Biochemist: How does a binder grip a surface where exposed aromatic and methionine side chains lie among polar and charged groups? That is the problem on small ribosomal subunit protein uS11, from a bacterium of the candidate phyla.

The target sequence is MARTAKRTLASGTLFIQATYNNTMVTLADKEGNTVAWSSSGALGFSGAKKGTPFAAAKVGELLGEKAAMMGVKEVDVVIRGVGSGRESALRGFAGKGIEVTRIADDTPVPHNGPRPPKPRRI

The starting 90-residue minibinder is SLKEEIEEVMLKAMKKFGISEEKGKEALKSKEAAMKVIKKLEKLAEKEKDPDEREKMNGLADALENYQQGGKMSEPYMKPFLNTLKQIAQ

Co-folded model of the target and the binder:
Amino acid sequence: MARTAKRTLASGTLFIQATYNNTMVTLADKEGNTVAWSSSGALGFSGAKKGTPFAAAKVGELLGEKAAMMGVKEVDVVIRGVGSGRESALRGFAGKGIEVTRIADDTPVPHNGPRPPKPRRI
Amino acid sequence: SLKEEIEEVMLKAMKKFGISEEKGKEALKSKEAAMKVIKKLEKLAEKEKDPDEREKMNGLADALENYQQGGKMSEPYMKPFLNTLKQIAQ
């Protein structure tokens, strides 16, 4: 389980990795040190349920609770992966009242991925 | 490199939970081998009575599954990922 912190952290970075199979969320300080983490498997979801928006929301909510207990006022968010829990985890976290200052997508996919073909004159 | 450190710590964590070094190395290279290790970790976690260790086992299974997604991680993501894996391996 994520380490329960008694330390104070005013701002941090929230890392959300949402795959089709699970969602893992990590809260880090600005130096990259992990202050809390969890995942859908770590919360006890199993099988196909680990990749659901519901499980992702619960992971996000847990990390939001931990961040609020530490006094976190704002986070930058880095999202990685294409799973259905991307928004749900972020919404669950943000529902605890912590400001999201920016969101970056670090998903390693081509820009013209699975879109329908378009006129390609360039 | 951080990627090499991540793999080293993942192997250490898998070994801590009883996964042979050979199976661990295969899991880092192949999605099929990784799925077998993921299932084993989940089964071991069901038997684990210590809730912190159970969560670490399930977290490692999720981390391995996510690692097999491939692609390069940015440095801001790699460091928290590595530090979380270090916590799991201890």

Structural biologist: It has to cover the greasy patches while giving buried polar groups partners. Every structure and binding outcome we discuss is computed by a prediction model, not measured.

Biochemist: On binder helix 4, Asn58 rests on target Gly41, and Gly70 grazes target Arg80 and Pro108. What would you anticipate from p.Asn58Gly with p.Gly70Ala?

Structural biologist: Essentially no change in predicted binding, so the start remains our working design. Both new residues only brush the target, suggesting that the Asn58 contact contributes little.

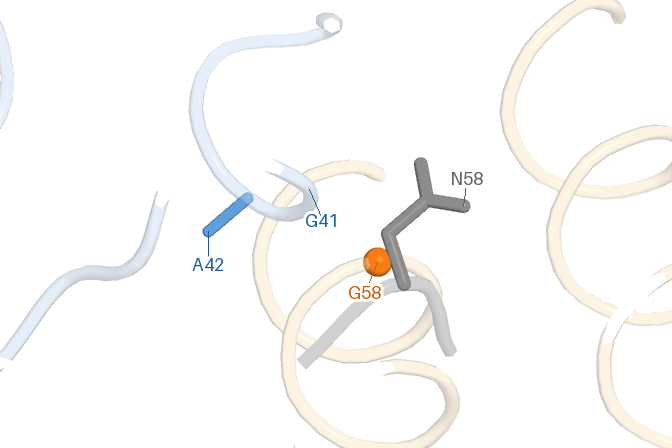
Binder change p.Asn58Gly, with the old side chain gray, the new orange, and target Gly41 and Ala42 blue. Each close-up shows one of several predicted models, with close polar atoms joined by dashes; the text counts only contacts that most of the models share.

Biochemist: Binder Glu42, on helix 3, and Asp62, on helix 4, form salt bridges with target Lys50. Asp62 also touches target Asn22 and hydrogen-bonds to Ser39 and the Gly41 backbone. Does p.Glu42Gln with p.Asp62Thr help or hurt?

Structural biologist: It hurts predicted binding badly. Thr62 bonds to target Asn22 and meets Met24, but both salt bridges and the aspartate's hydrogen bonds vanish. Removing two carboxylates near a lysine is probably costly.

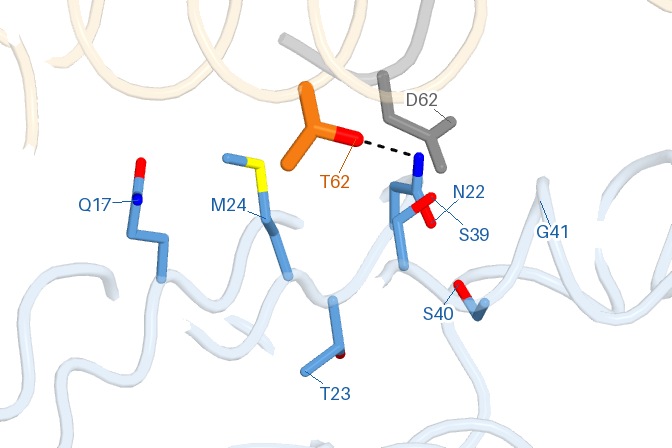
Binder change p.Asp62Thr near target Asn22, Met24, Ser39 and Gly41.

Biochemist: Binder Asn58 meets target Gly41, and Ile88, on helix 5, meets target Trp37. Would dropping the p.Asn58Met, p.Ile88Tyr mutant mean missing a better binder?

Structural biologist: No, modelled binding declines. Both replacements keep their partners, while binder Tyr77 loses its hydrogen bond to target Gln17. The contacts offer no clear cause.

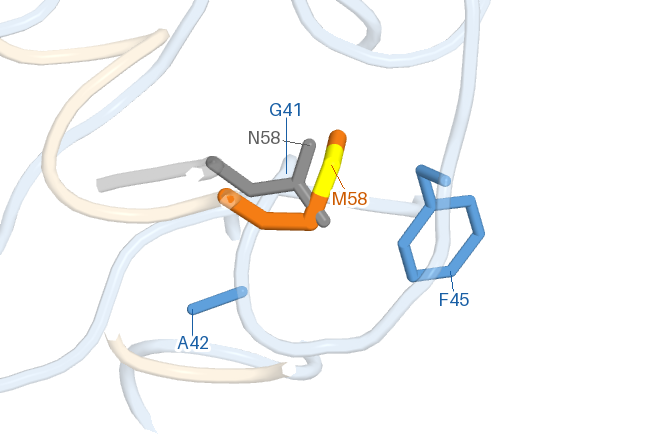
Binder change p.Asn58Met beside target Gly41, Ala42 and Phe45.

Biochemist: On helix 4, binder Glu55 touches target Ala42, while Asp62 engages target Ser39, Gly41 and Lys50. Predict the consequence of p.Glu55Ile with p.Asp62His.

Structural biologist: Far weaker predicted engagement. The binder cannot be placed reliably, so there are no contacts to read, though losing the aspartate's network is a plausible cause.

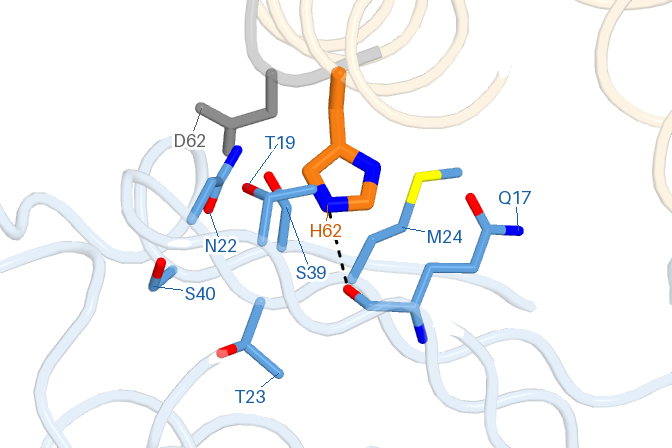
Binder change p.Asp62His with target Asn22, Met24 and Ser39.

Biochemist: Binder Gly59, on helix 4, skims the target around Trp37, and loop residue Ser74 hydrogen-bonds to target Asp106. Should p.Gly59Ala with p.Ser74Asp leave binding intact, or change it?

Structural biologist: Leave it about intact, by prediction, and the working design stays. Ala59 meets target Trp37, while Asp74 has no lasting contact. A gain may offset a loss, or neither may matter much.

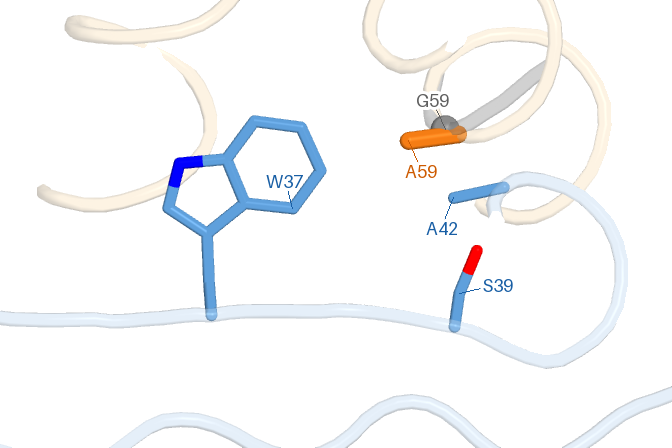
Binder change p.Gly59Ala near target Trp37, Ser39 and Ala42.

Biochemist: One turn beyond Asp62 and its polar network, binder Asn66 touches target Gln17 and hydrogen-bonds to Thr19 and Asn22. What do you anticipate from p.Asp62Leu with p.Asn66Ser?

Structural biologist: A steep decline in computed binding. Leu62 lies against target Asn22, Thr23 and Met24, and Ser66 keeps only Gln17. Packing apparently cannot replace the lost hydrogen bonds and salt bridge.

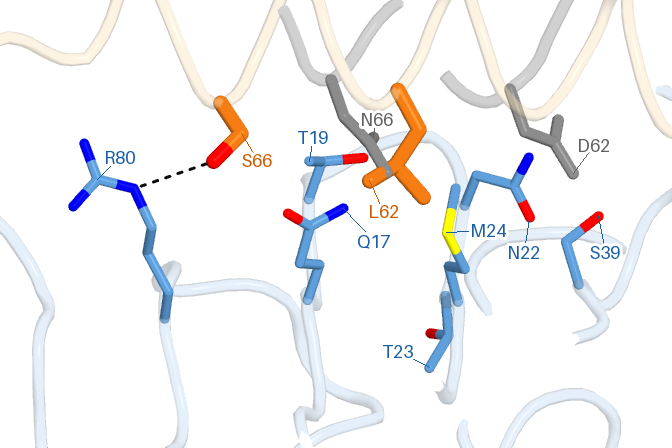
Binder changes p.Asp62Leu and p.Asn66Ser with target Gln17, Thr19, Asn22 and Met24.

Biochemist: Binder Asp62 pairs with target Lys50, whereas Gln87, on helix 5, hardly reaches target Thr34 and Trp37. Does p.Asp62Tyr with p.Gln87Trp help or hurt?

Structural biologist: It hurts greatly in the prediction, which finds no dependable binding arrangement. I suspect the missing carboxylate again, but cannot exclude the tryptophan.

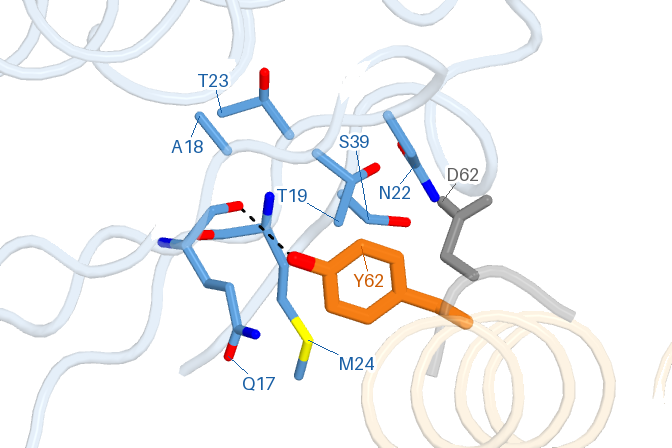
Binder change p.Asp62Tyr near target Thr19, Asn22, Met24 and Ser39.

Biochemist: Binder Asn58 sits on target Gly41, and Asn66 bonds to target Thr19 and Asn22. Would I miss a better binder by skipping p.Asn58Ile with p.Asn66His?

Structural biologist: No, expected binding falls sharply. Ile58 covers target Gly41 and Ala42, while His66 touches target Gln17, Thr19, Asn22 and Met24 without hydrogen-bonding. This polar patch probably prefers asparagine's amide, which both donates and accepts.

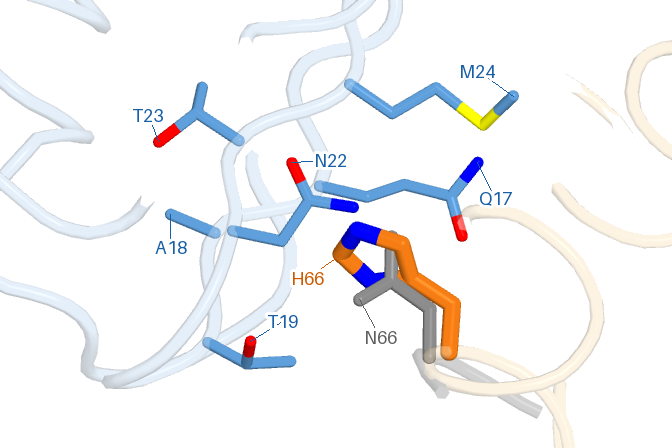
Binder change p.Asn66His among target Gln17, Thr19, Asn22 and Met24.

Biochemist: Take binder Asn58 again, against target Gly41, and Pro76 on helix 5, just reaching target Phe15. Should p.Asn58Leu with p.Pro76Met preserve binding or alter it?

Structural biologist: Predicted binding is about the same, so we keep the starting design. Leu58 contacts target Gly41 and Ala42, and Met76 finds target Val78. With glycine and leucine both tolerated at 58, the earlier losses involving that position may owe more to the accompanying changes.

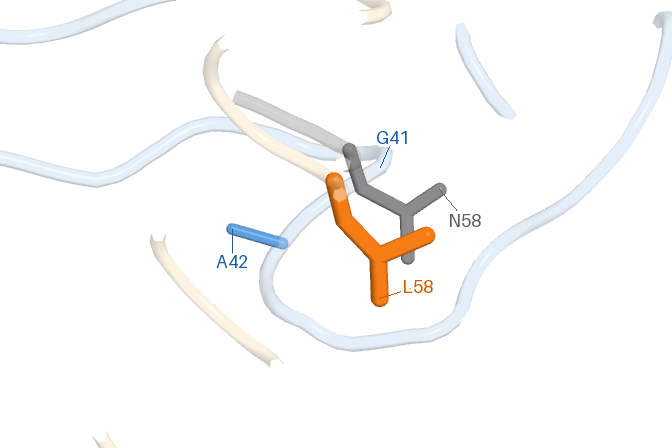
Binder change p.Asn58Leu beside target Gly41 and Ala42.

Biochemist: On helix 5, binder Tyr77 lies against target Phe15 and Arg80 and hydrogen-bonds to Gln17. Binder Thr84 bonds to target Thr34 and touches Trp37. What is your forecast for p.Tyr77Glu with p.Thr84Met?

Structural biologist: Stronger predicted engagement, and this mutant becomes the working design. Glu77 retains target Phe15 and forms a salt bridge with Arg80, while Met84 spans target Met24, Thr34 and Trp37. Charge pairing and flexible hydrophobic packing could both contribute, but I cannot separate them.

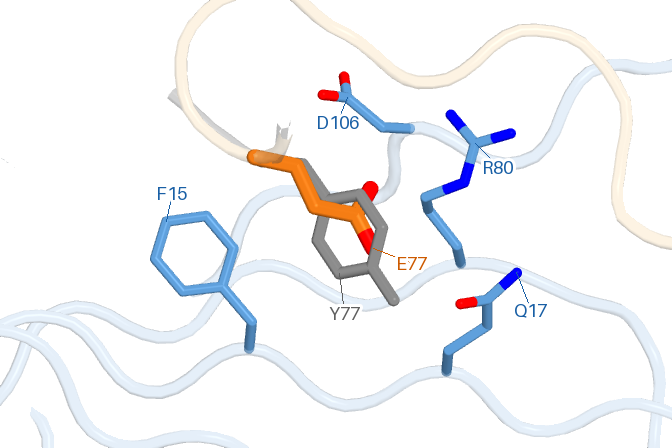
Binder change p.Tyr77Glu with target Phe15, Gln17, Arg80 and Asp106.

Biochemist: Binder Gly59 skims target Trp37 and Ala42. Binder Pro80 nestles against target Phe15, Ala28 and Gly32, its backbone bonding to Thr34. What would you expect from p.Gly59Ile with p.Pro80Tyr?

Structural biologist: A large predicted decline from the new working design. Ile59 meets target Ala42, and Tyr80 reaches target Thr13 but gives up Phe15 and the Thr34 bond. Binder Ile88 also leaves target Trp37, so the added bulk may unseat helix 5.

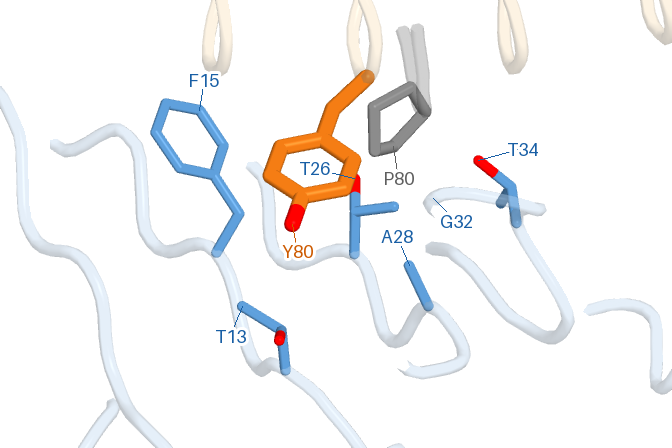
Binder change p.Pro80Tyr near target Thr13, Phe15, Ala28 and Gly32.

Biochemist: Binder Glu55 touches target Ala42, and the Gly70 backbone now hydrogen-bonds to target Arg80. Does p.Glu55Ile with p.Gly70Leu help or hurt?

Structural biologist: It helps predicted binding, and both changes join the working design. Ile55 rests on target Trp37. Leu70 keeps the backbone bond and covers target Gln17, Thr19 and Arg80. Extra burial at either end of helix 4 may explain it. Since Ile55 is acceptable here, His62 looks like the problem in their earlier pairing.

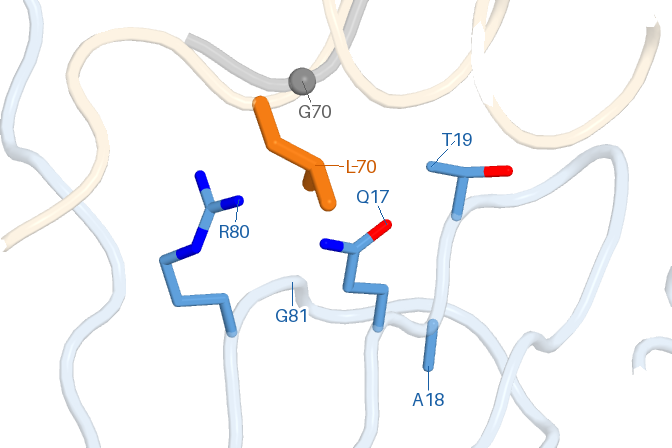
Binder change p.Gly70Leu with target Gln17, Thr19 and Arg80.

Biochemist: Binder Glu77 now touches target Phe15, bonds to Gln17 and pairs with Arg80, though near the like-charged Asp106. Binder Asn83, on helix 5, grazes target Gly32, Asn33 and Thr34. Would omitting p.Glu77Ala with p.Asn83Thr cost me a better binder?

Structural biologist: No, computed binding weakens. Thr83 touches target Asn33 and gains hydrogen bonds to Thr34, but Ala77 keeps only target Phe15. The glutamate's lost polar interactions probably outweigh that gain.

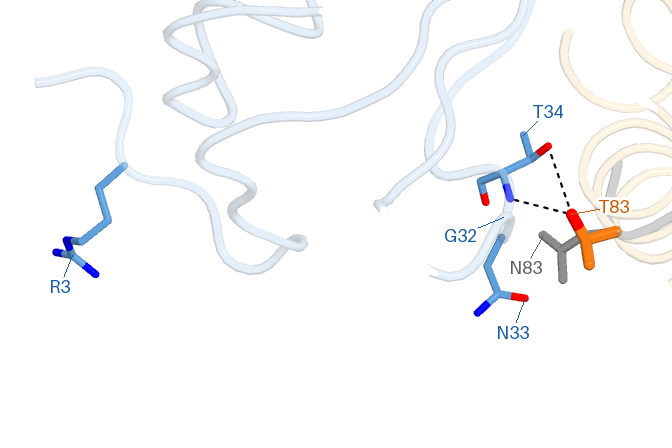
Binder change p.Asn83Thr beside target Gly32, Asn33 and Thr34.

Biochemist: Binder Ala63, on helix 4, contacts target Met24, and Phe81, on helix 5, scarcely meets target Gln17. Predict the effect of p.Ala63Lys with p.Phe81Ala.

Structural biologist: Weaker modelled engagement. Lys63 still touches target Met24, and Ala81 has no persistent contact, which explains little. Perhaps a charge suits that greasy spot poorly, or Phe81 supports the binder's own fold.

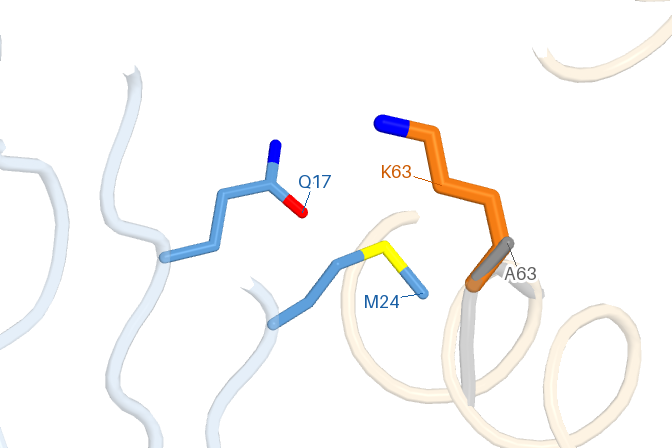
Binder change p.Ala63Lys near target Gln17 and Met24.

Biochemist: Binder loop residue Gly71 bonds through its backbone to target Arg80, while Asn83 brushes the target loop around Asn33. Should p.Gly71Leu with p.Asn83Ser leave binding intact, or change it?

Structural biologist: Change it for the worse, the model predicts. Ser83 touches target Asn33 and bonds to the Thr34 backbone, but Leu71 loses target Arg80, and binder Asn66 loses target Gln17. The binder's loop may need glycine's conformational freedom.

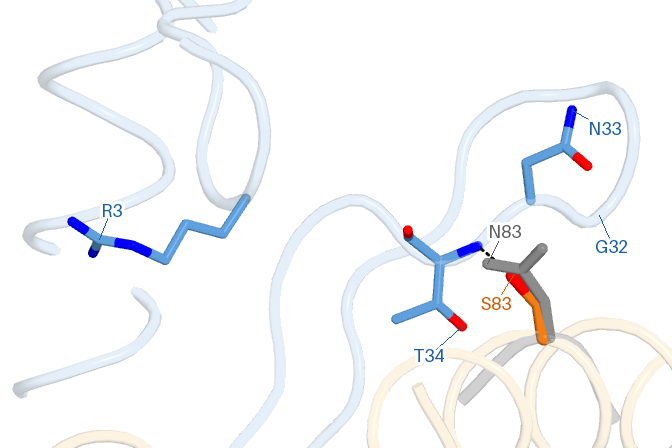
Binder change p.Asn83Ser with target Gly32, Asn33 and Thr34.

Biochemist: Binder Asn66 currently bonds to target Gln17 and Asn22 and touches Thr19, and the Gly71 backbone holds target Arg80. What do you anticipate from p.Asn66Ala with p.Gly71Glu?

Structural biologist: A large drop in predicted binding. Ala66 only skims target Gln17 and Thr19, Glu71 finds no stable partner, and binder Leu70 loses its backbone bond to target Arg80. Removing the amide and disturbing the loop could both be responsible.

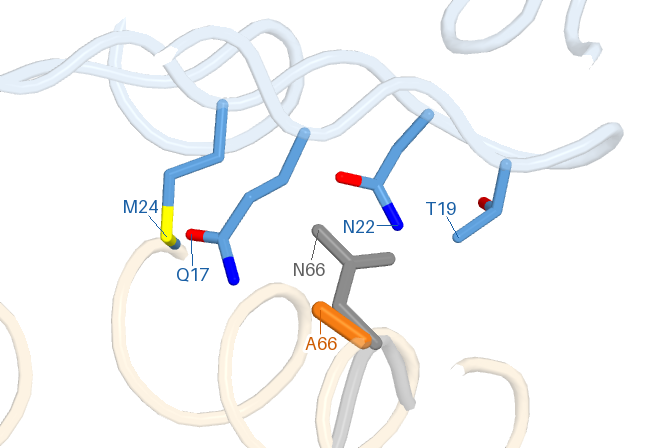
Binder change p.Asn66Ala near target Gln17, Thr19, Asn22 and Met24.

Biochemist: Which design comes out best overall?

Structural biologist: The one carrying p.Glu55Ile, p.Gly70Leu, p.Tyr77Glu and p.Thr84Met. Its predicted binding is far better than the start's, with a confidently modelled interface.

Its sequence is SLKEEIEEVMLKAMKKFGISEEKGKEALKSKEAAMKVIKKLEKLAEKEKDPDERIKMNGLADALENYQQLGKMSEPEMKPFLNMLKQIAQ

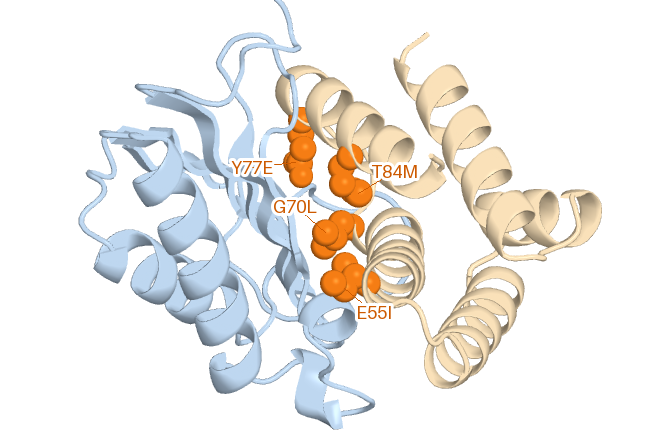
The final complex, with the target pale blue, the binder pale orange, and side chains that differ from the start as orange spheres.

Biochemist: So what does this target want from a binder?

Structural biologist: The predictions favor a polar center flanked by hydrophobic packing, although paired changes leave individual contributions uncertain. The center is binder Asp62, a short carboxylate for target Ser39, Gly41 and Lys50, and binder Asn66, an amide for target Gln17 and Asn22. Every mutant replacing either fares far worse.

Around it, they favor nonpolar side chains at binder positions 55, 84 and 88 against target Trp37, leucine at 70 over target Gln17 and Thr19, and proline at 80 against target Phe15. Glutamates at binder positions 42 and 77 complement target Lys50 and Arg80, respectively, and binder Gly71 offers that arginine its backbone.

They disfavor trading the central hydrogen bonds for packing, adding large side chains at binder positions 59 and 80 together, and probably replacing Gly71. Extra contacts from binder positions 58 or 83 bring no predicted gain in the combinations tried.